# Tuning a minibinder against a DUF695 domain-containing protein

The target was a DUF695 domain-containing protein from a Bacteroidota bacterium.

Target sequence: MLQKLLLSLILLSQPILLQSQEIQTEVEPGRLLNIRFYDAGNIDAIEFKTMIITDVLTNTVIKKVRLEMIFQNELLMQPKINEFDADEIPALRKTCDLILEQVNTQPSDHYVDIIYVCKGGFTLGAFYTPIKQKWTTYIKLNINDPKSTLHIDTDEVLYFKKWVSNFYFRTYIFQKVS

Starting binder sequence: SDFDFDDDDDEDDEEFEERFSSRMFDFYFEASDEEVAERIPRAAAVLYRRARRARRAGDSSDDEILAEAEAALASLA

Predicted complex (target, then binder):
């Protein structure tokens, strides 16, 4: 009985993890959507915007952050795109706070990685390399695309925290006005 | 369906929204306790609806309305 439960948990977790890494906002057949973009922020090569999706038939509203990255190969201008839901912002805020706290510490002699992966694969993290005795903070536009990695500093983590927090806060205040 | 083109009403509402958000945001951004931080956006939404009603009634100035909302939100911290 216990062994069957362990095998079931392992099987259930693996498909869910793969789906969360590959999932972006899907435009489902039969839906009529109004999609609007507002307010822009950026960290280095990544631009992020608020994205408001209204299902016109049901009047439901979904709020996301849209991310676009123009990688260093300017010859092709191949932007990479991802998104995360506004409901992931509390976890991202907590991740920012943990990173900002940890970069002022000296962990043990071991490699440490703090990581949060959004359902669509946007990633915020920090790792400690004991040989260098150094924290490196990073974002990935998508965890499945190693070329989408950008190393950032603590001021950029704080800026990111402020920008997403402001977007999340405003969604609570103003979404009920319309 | 009035032909009154008083753009000040729309800009005035947007200015008030910006002032409200700006005054209340620091309580959320600077909250260190996760449980407090999670309550602040909901509380601010309630206070905003209350502020809108008070503004429409016209009995208080915008400054008084914002100060009352700010004091109420501060009591949660």
């Amino acid at each position: 009985m216990l062994q069957k439960l362990l095998l079931s948990l392992i099987l259930l977790s693996q498909p869910i993890l793969l789906q969360s890494q590959e999932i972006q906002t899907e435009v489902e057949p039969g839906r009529l959507l109004n999609i609007r973009f507002y307010d822009a922020g950026n960290i280095d090569a990544i631009e992020f915007k608020t994205m408001i999706i209204t299902d016109v038939l049901t009047n439901t509203v979904i709020k996301k952050v849209r991310l676009e990255m123009i990688f260093q190969n300017e010859l092709l201008m191949q932007p990479k795109i991802n998104e995360f839901d506004a409901d992931e912002i509390p976890a991202l805020r907590k991740t920012c706070d943990l990173i900002l706290e940890q970069v002022n510490t000296q962990p043990s002699d071991h490699y440490v990685d703090i990581i949060y992966v959004c359902k669509g694969g946007f990633t915020l993290g920090a790792f400690y390399t004991p040989i260098k005795q150094k924290w490196t903070t990073y974002i990935k536009l998508n965890i499945n695309d190693p070329k989408s990695t950008l190393h950032i500093d603590t001021d950029e983590v704080l800026y990111f925290k402020k920008w997403v927090s402001n977007f999340y806060f405003r969604t609570y205040i103003f979404q009920k006005v319309s | 369906s009035d032909f009154d083109f008083d753009d000040d009403d729309d800009e005035d509402d947007e200015e008030f929204e910006e002032r409200f958000s700006s005054r209340m945001f620091d309580f959320y951004f600077e909250a260190s306790d996760e449980e407090v931080a999670e309550r602040i956006p909901r509380a601010a939404a309630v206070l905003y609806r209350r502020a809108r009603r008070a503004r429409r009634a016209g009995d208080s100035s915008d400054d008084e309305i914002l100060a009352e909302a700010e004091a109420a939100l501060a009591s949660l911290a």

Every structure and outcome here was computed, and none was confirmed by experiment.

## 1. Met24Lys

Met24, in the binder's first helix, lay against the target's Phe169. Replacing it with lysine was predicted to weaken binding drastically, and the starting design remained the running best. No reliable pose emerged for the variant. Lysine is about as long as methionine but ends in a charge, which was probably costly to bury beside an aromatic ring.

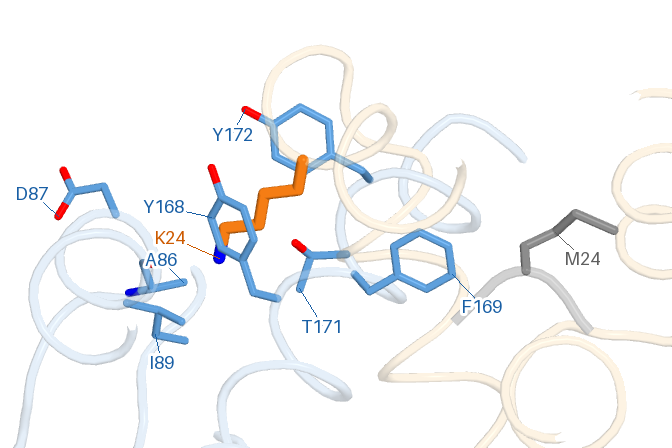
Met24Lys near the target's Tyr168, Phe169 and Tyr172, with the old side chain in gray, the new one in orange and target residues in blue. Here and below, any dashes link polar atoms that lie close in one sampled model; only those that persist from model to model count as bonds in the text.

## 2. Ala31Asn and Ala45Ile

The binder's Ala31, in the loop after helix 1, made a backbone hydrogen bond to the target's Arg93. Ala45, in helix 2, only grazed the target's Tyr172 and Ile173. With both mutations, predicted affinity fell sharply, and neither was kept. The complex could not be modelled with confidence. Asparagine may have disturbed the loop, or the branched isoleucine may have crowded the interface.

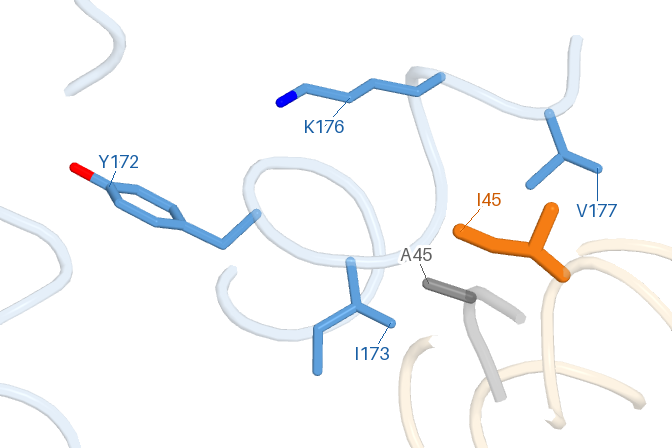
Ala45Ile beside the target's Tyr172, Ile173, Lys176 and Val177.

## 3. Phe29Tyr

Phe29, at the end of the binder's first helix, rested on the target's Lys161 and Lys162, with backbone hydrogen bonds to Arg93 and Lys161. The tyrosine variant ranked far lower and was dropped. It had no dependable pose to explain why one hydroxyl mattered so much. Perhaps the longer, polar-tipped ring lacked room or a hydrogen-bond partner.

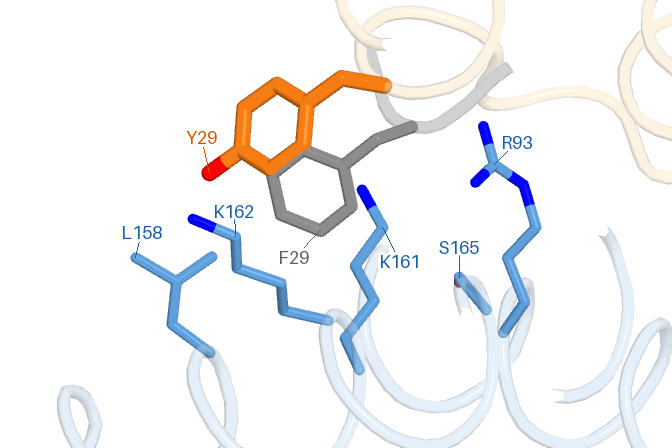
Phe29Tyr among the target's Leu158, Lys161, Lys162 and Ser165.

## 4. Ser21Leu and Arg42Asp

On the binder, Ser21 in helix 1 touched the target's Phe174, and Arg42 in helix 2 leaned on the target's Tyr172. The double variant was predicted to bind better and became the running best.

Leu21 spread across the target's Arg170, Ile173 and Phe174, while Asp42 stayed against the target's Tyr172 and added a hydrogen bond to it. The binder's Ala45 and Arg49 also reached the target's Lys176 and Val177, respectively, although its Phe20, Phe29 and Pro41 gave up some contact. Leucine plausibly covered more hydrophobic surface, and aspartate suited the tyrosine hydroxyl, but their contributions could not be separated.

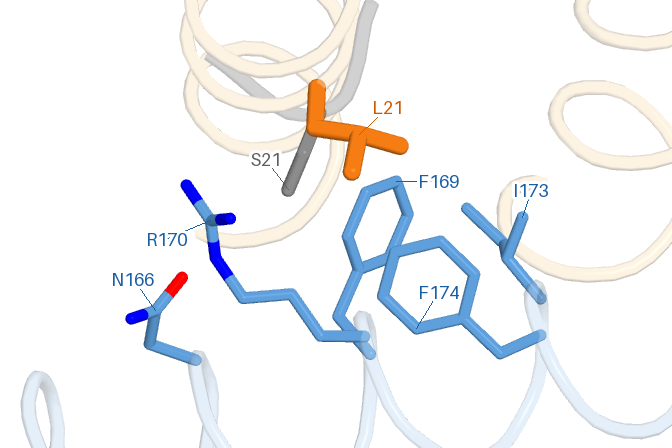
Ser21Leu facing the target's Phe169, Arg170, Ile173 and Phe174.

## 5. Tyr28Leu and Glu34Phe

The binder's Tyr28, in helix 1, nestled among the target's Arg93, Ser165, Tyr168 and Phe169 and hydrogen-bonded to Arg93. Glu34, in helix 2, formed a salt bridge with the target's Lys94. The modelled interaction got much weaker, so the running best stood. No credible pose was found. The pair removed a well-connected aromatic ring and a complementary charge, and either loss could have been responsible.

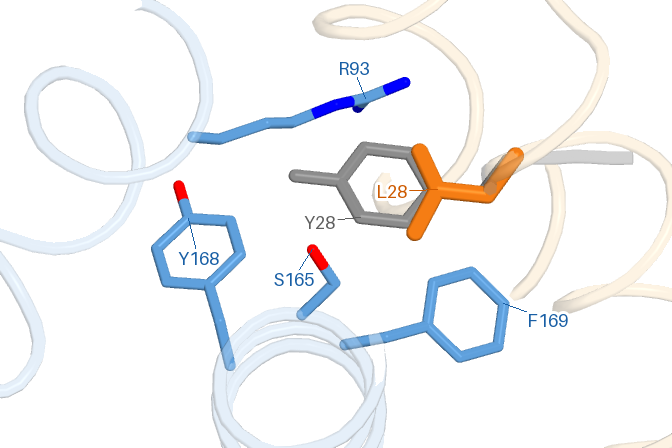
Tyr28Leu with the target's Arg93, Ser165, Tyr168 and Phe169.

## 6. Glu14Leu, Glu17Leu, Glu18Asp and Phe25Gln

All four mutations lay in the binder's first helix. Glu14 and Glu17 had no consistent target contact in the running best, Glu18 paired with the target's Arg170, and Phe25 covered the target's Lys162, Ser165, Asn166 and Phe169. Predicted affinity increased, and all four were carried forward.

Leu14 only brushed the target's Phe174, but Leu17 settled onto that ring and the target's Val177. Asp18 preserved the salt bridge. Gln25 still touched the target's Asn166 and Phe169 and gained a hydrogen bond to Arg170. The binder's Leu21 now reached the target's Phe169 as well. The set likely matched the surface better, with leucine on a greasy patch and an amide beside polar residues, though no single mutation could be credited.

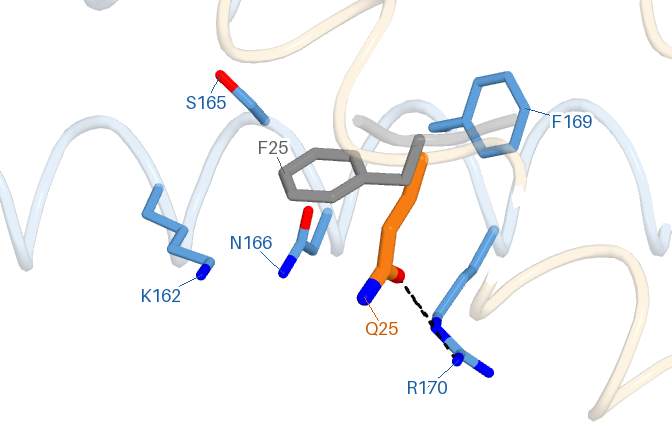
Phe25Gln alongside the target's Lys162, Asn166, Phe169 and Arg170.

## 7. Tyr28Arg

The binder's Tyr28 still sat against the target's Arg93, Ser165, Tyr168 and Phe169. Arginine in its place was predicted to bind far worse and was discarded. The variant had no trustworthy pose. It probably suffered both from losing the ring and from bringing a positive charge close to the target's Arg93.

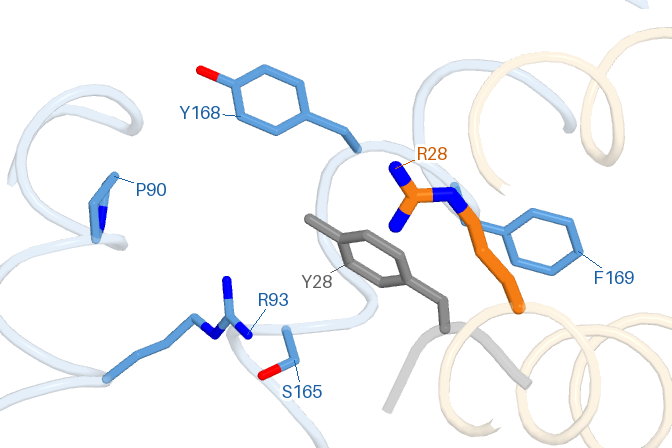
Tyr28Arg near the target's Pro90, Arg93, Tyr168 and Phe169.

## 8. Tyr28Val and Ala31Val

These binder residues both made backbone hydrogen bonds to the target's Arg93, and Tyr28 also filled the space by the target's Tyr168 and Phe169. Putting valine at both positions caused a steep decrease in predicted affinity, and the running best was unchanged. The binder's placement became uncertain. Valine is short and a poor helix former, so it was an unlikely substitute for the tyrosine, but the loop mutation may have hurt too.

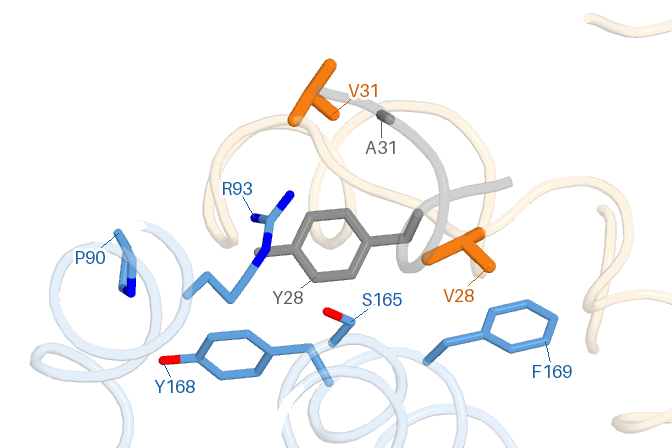
Tyr28Val and Ala31Val around the target's Pro90, Arg93, Tyr168 and Phe169.

## 9. Phe29Ala and Ala37Gln

The binder's Phe29 now contacted the target's Leu158, Lys161, Lys162 and Ser165, while Ala37 in helix 2 scarcely reached the target's Arg93. This variant ranked lower and was not kept.

Ala29 made only glancing contacts. Gln37 leaned on the target's Arg93 and hydrogen-bonded to it, and the binder's Asp26 gained a salt bridge with the target's Lys162. Those polar additions apparently could not replace a ring lying on leucine and the hydrocarbon stems of the lysines.

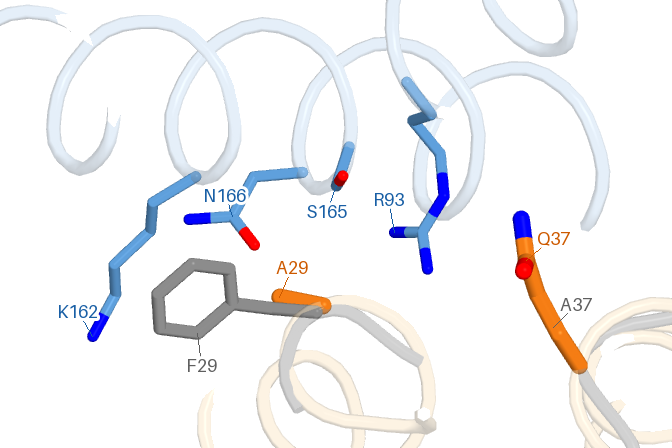
Phe29Ala and Ala37Gln with the target's Arg93, Lys162, Ser165 and Asn166.

## 10. Leu17Glu, Asp18Glu, Leu21Ser and Asp42Pro

The first three mutations restored the binder's starting residues. Leu17 had covered the target's Phe174 and Val177, Asp18 had paired with Arg170, and Leu21 had touched Phe169, Arg170 and Ile173. The binder's Asp42 had hydrogen-bonded to the target's Tyr172.

The set was predicted to weaken binding greatly and was rejected. No convincing pose remained. Losing both leucines probably stripped away hydrophobic contact, but the starting design had docked without them, so a proline directly after the binder's Pro41 in helix 2 was also a suspect.

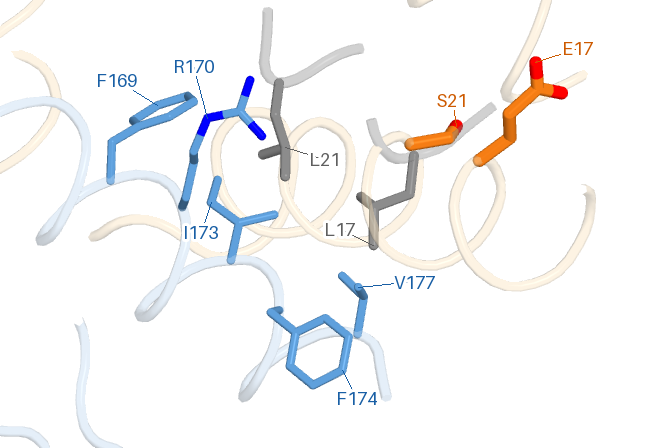
Leu21Ser and Leu17Glu opposite the target's Phe169, Ile173, Phe174 and Val177.

## 11. Leu21Glu and Arg49Val

The binder's Leu21 lay on the target's Phe169, Arg170 and Ile173, and Arg49 in helix 2 hydrogen-bonded to the backbone of the target's Lys176. The variant ranked much lower, leaving the running best in place. Its pose was unresolved. Although glutamate might have paired with the target's Arg170, it would also have put a charge on a largely nonpolar patch, and valine could not supply the arginine's hydrogen bond.

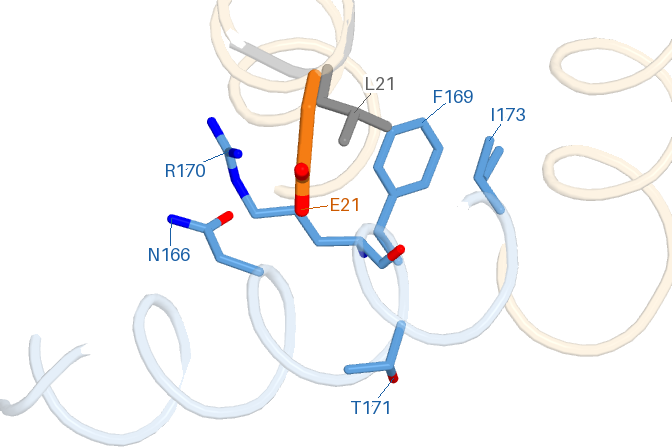
Leu21Glu next to the target's Phe169, Arg170 and Ile173.

## 12. Pro41Leu

Pro41, in the binder's second helix, touched the target's Tyr168 and Tyr172. Leucine here was predicted to strengthen binding, and this variant took over as the running best.

Leu41 contacted both tyrosines and also the target's Phe169. Nearby, the binder's Glu34 switched its salt bridge from the target's Lys94 to Arg93, and the binder's Tyr28 gained a further hydrogen bond to that arginine as Ala31 lost its own. The larger side chain probably filled the aromatic cluster better, and removing proline may also have steadied the helix.

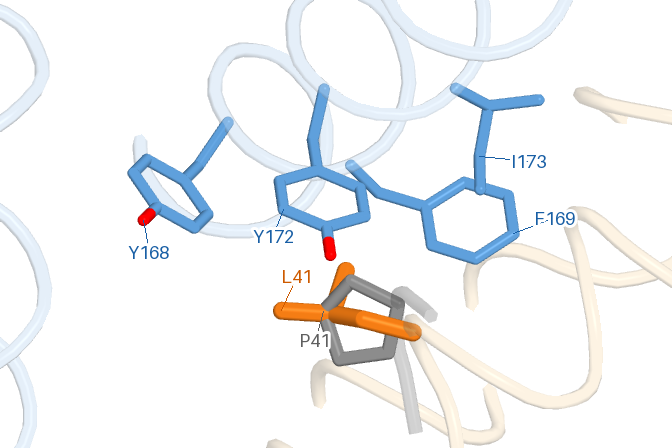
Pro41Leu against the target's Tyr168, Phe169 and Tyr172.

## 13. Leu21Ala and Ala44Gln

From different helices, the binder's Leu21 and Ala44 both met the target's Phe169 and Ile173. Mutating the two made the modelled interaction far weaker, and neither change was retained. There was no reliable complex to inspect. Alanine would have covered less of the patch, though a small serine had been tolerated there at the start. Glutamine may have been too large and polar for the space at position 44.

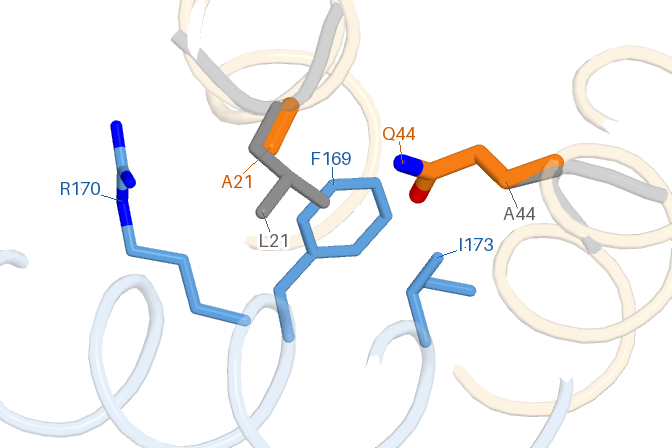
Leu21Ala and Ala44Gln by the target's Phe169, Arg170 and Ile173.

## 14. Met24Phe and Phe29His

The binder's Met24 touched the target's Phe169, and its Phe29 spanned the target's Leu158, Lys161, Lys162 and Ser165. Predicted affinity decreased, so the running best carried on.

Phe24 kept the same partner as the methionine. His29 held on to the target's Lys162 and Ser165 but lost Leu158 and Lys161, including the backbone hydrogen bond. The smaller, more polar ring seemed the likelier cause, although a cost from Phe24 could not be excluded.

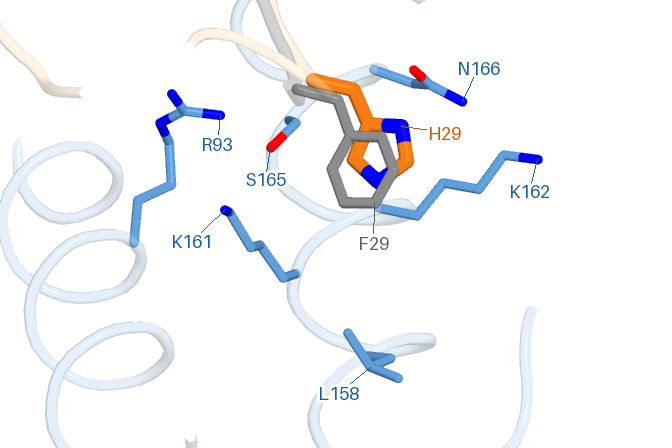
Phe29His among the target's Leu158, Lys161, Lys162 and Ser165.

## 15. Leu21Gln, Phe29Glu, Glu34Asp and Ala44Met

The binder's Leu21 and Ala44 shared the target's Phe169 and Ile173, and its Phe29 occupied the site by the target's Leu158 and Lys161. Its Glu34 touched the target's Pro90 and Lys94 and paired with Arg93. Together these mutations were predicted to bind much worse and were set aside. No clear pose survived. Two hydrophobic contacts had turned polar, a salt-bridging side chain had shortened and a small residue had grown, so there were several possible causes.

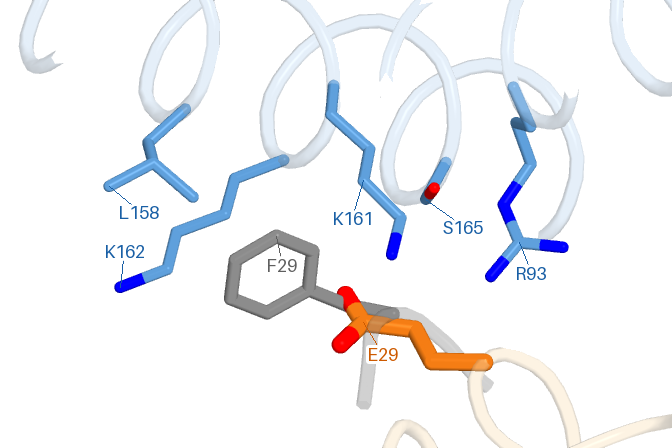
Phe29Glu near the target's Arg93, Leu158, Lys161 and Lys162.

## 16. Leu21Arg

This time the binder's Leu21, on the target's Phe169, Arg170 and Ile173, was mutated alone. The variant ranked far below the running best and was not adopted.

Arg21 still touched the target's Phe169 and Arg170, but it lost Ile173 and put its positive charge near that of Arg170. The binder's Ser22 and Gln25 both lost their hydrogen bonds to that arginine, and its Leu17 came off the target's Phe174. Charge repulsion and poorer hydrophobic cover probably combined to loosen this stretch of helix.

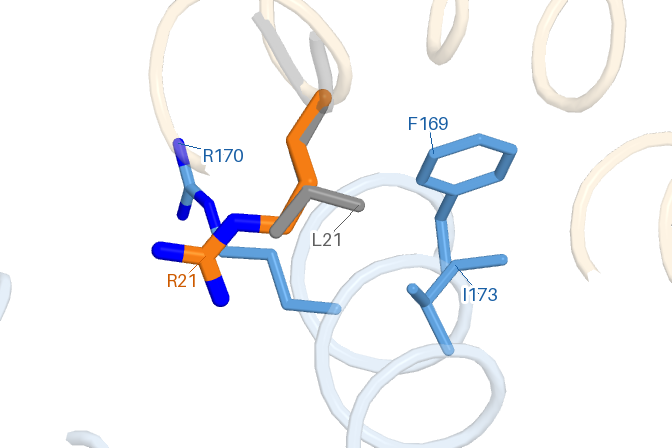
Leu21Arg beside the target's Phe169, Arg170 and Ile173.

## 17. Gln25Phe, Asp42Lys, Arg52Met and Asp63Glu

The binder's Gln25 and Asp42 hydrogen-bonded to the target's Arg170 and Tyr172, respectively. Arg52 in helix 2 just skimmed the target's Val177, and Asp63 in helix 3 had no lasting target contact. The modelled interaction got weaker, and the mutations were not kept.

Phe25 regained the target's Lys162 and Ser165 but gave up the hydrogen bond, Lys42 hardly reached the target's Tyr172, and neither Met52 nor Glu63 engaged the target. The binder's Glu34 also ended up near the target's like-charged Asp97. The lost hydrogen bonds offered a plausible explanation, though no mutation was isolated.

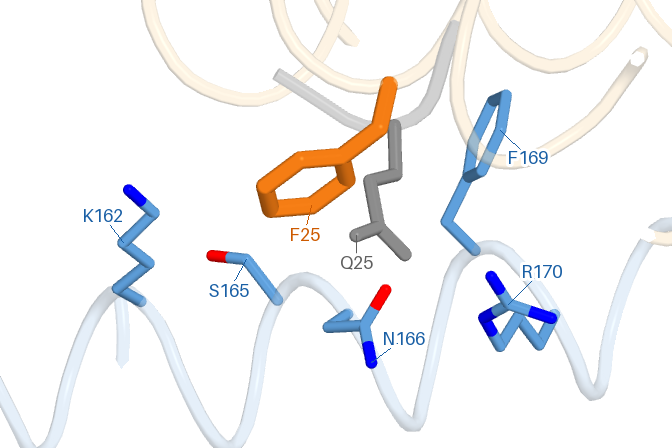
Gln25Phe with the target's Lys162, Ser165, Asn166, Phe169 and Arg170.

## The best design and what this target wants

Variant 12 was the best overall and ranked far higher than the start, with a confidently predicted interface. It carried Glu14Leu, Glu17Leu, Glu18Asp, Ser21Leu, Phe25Gln, Pro41Leu and Arg42Asp.

Final binder sequence: SDFDFDDDDDEDDLEFLDRFLSRMQDFYFEASDEEVAERILDAAAVLYRRARRARRAGDSSDDEILAEAEAALASLA

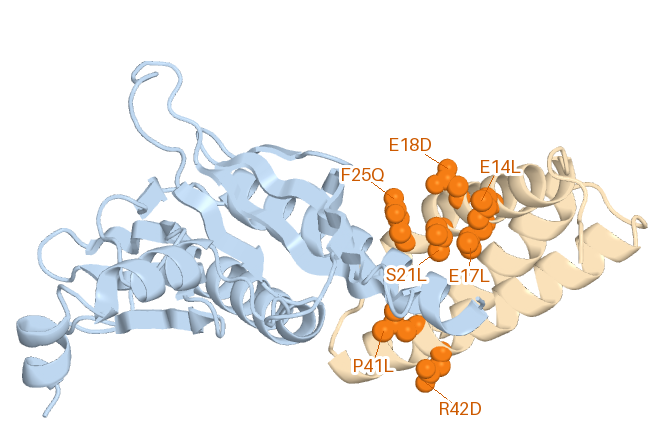
The whole final complex, with the target in pale blue, the binder in pale orange and the side chains that differ from the start as orange spheres.

The predictions favored hydrophobic cover over the target's Tyr168, Phe169, Tyr172, Ile173 and Phe174. The binder supplied it with leucines at 17, 21 and 41, methionine at 24 and a small alanine at 44. The binder's Tyr28 and Phe29 anchored the end of helix 1, and every variant that replaced either ranked lower.

Around that core, the predictions favored acidic or neutral polar partners. The binder's Asp18, Ser22 and Gln25 met the target's Arg170, its Glu34 met the target's Arg93, and its Asp42 met the target's Tyr172. Support for these was less direct, since none was mutated alone.

The clearest things to avoid, according to the predictions, were positive charge at binder positions 21, 24 and 28, and even an added hydroxyl on Phe29. Variants with larger residues at 31, 44 or 45 also ranked far lower, but always with other mutations present.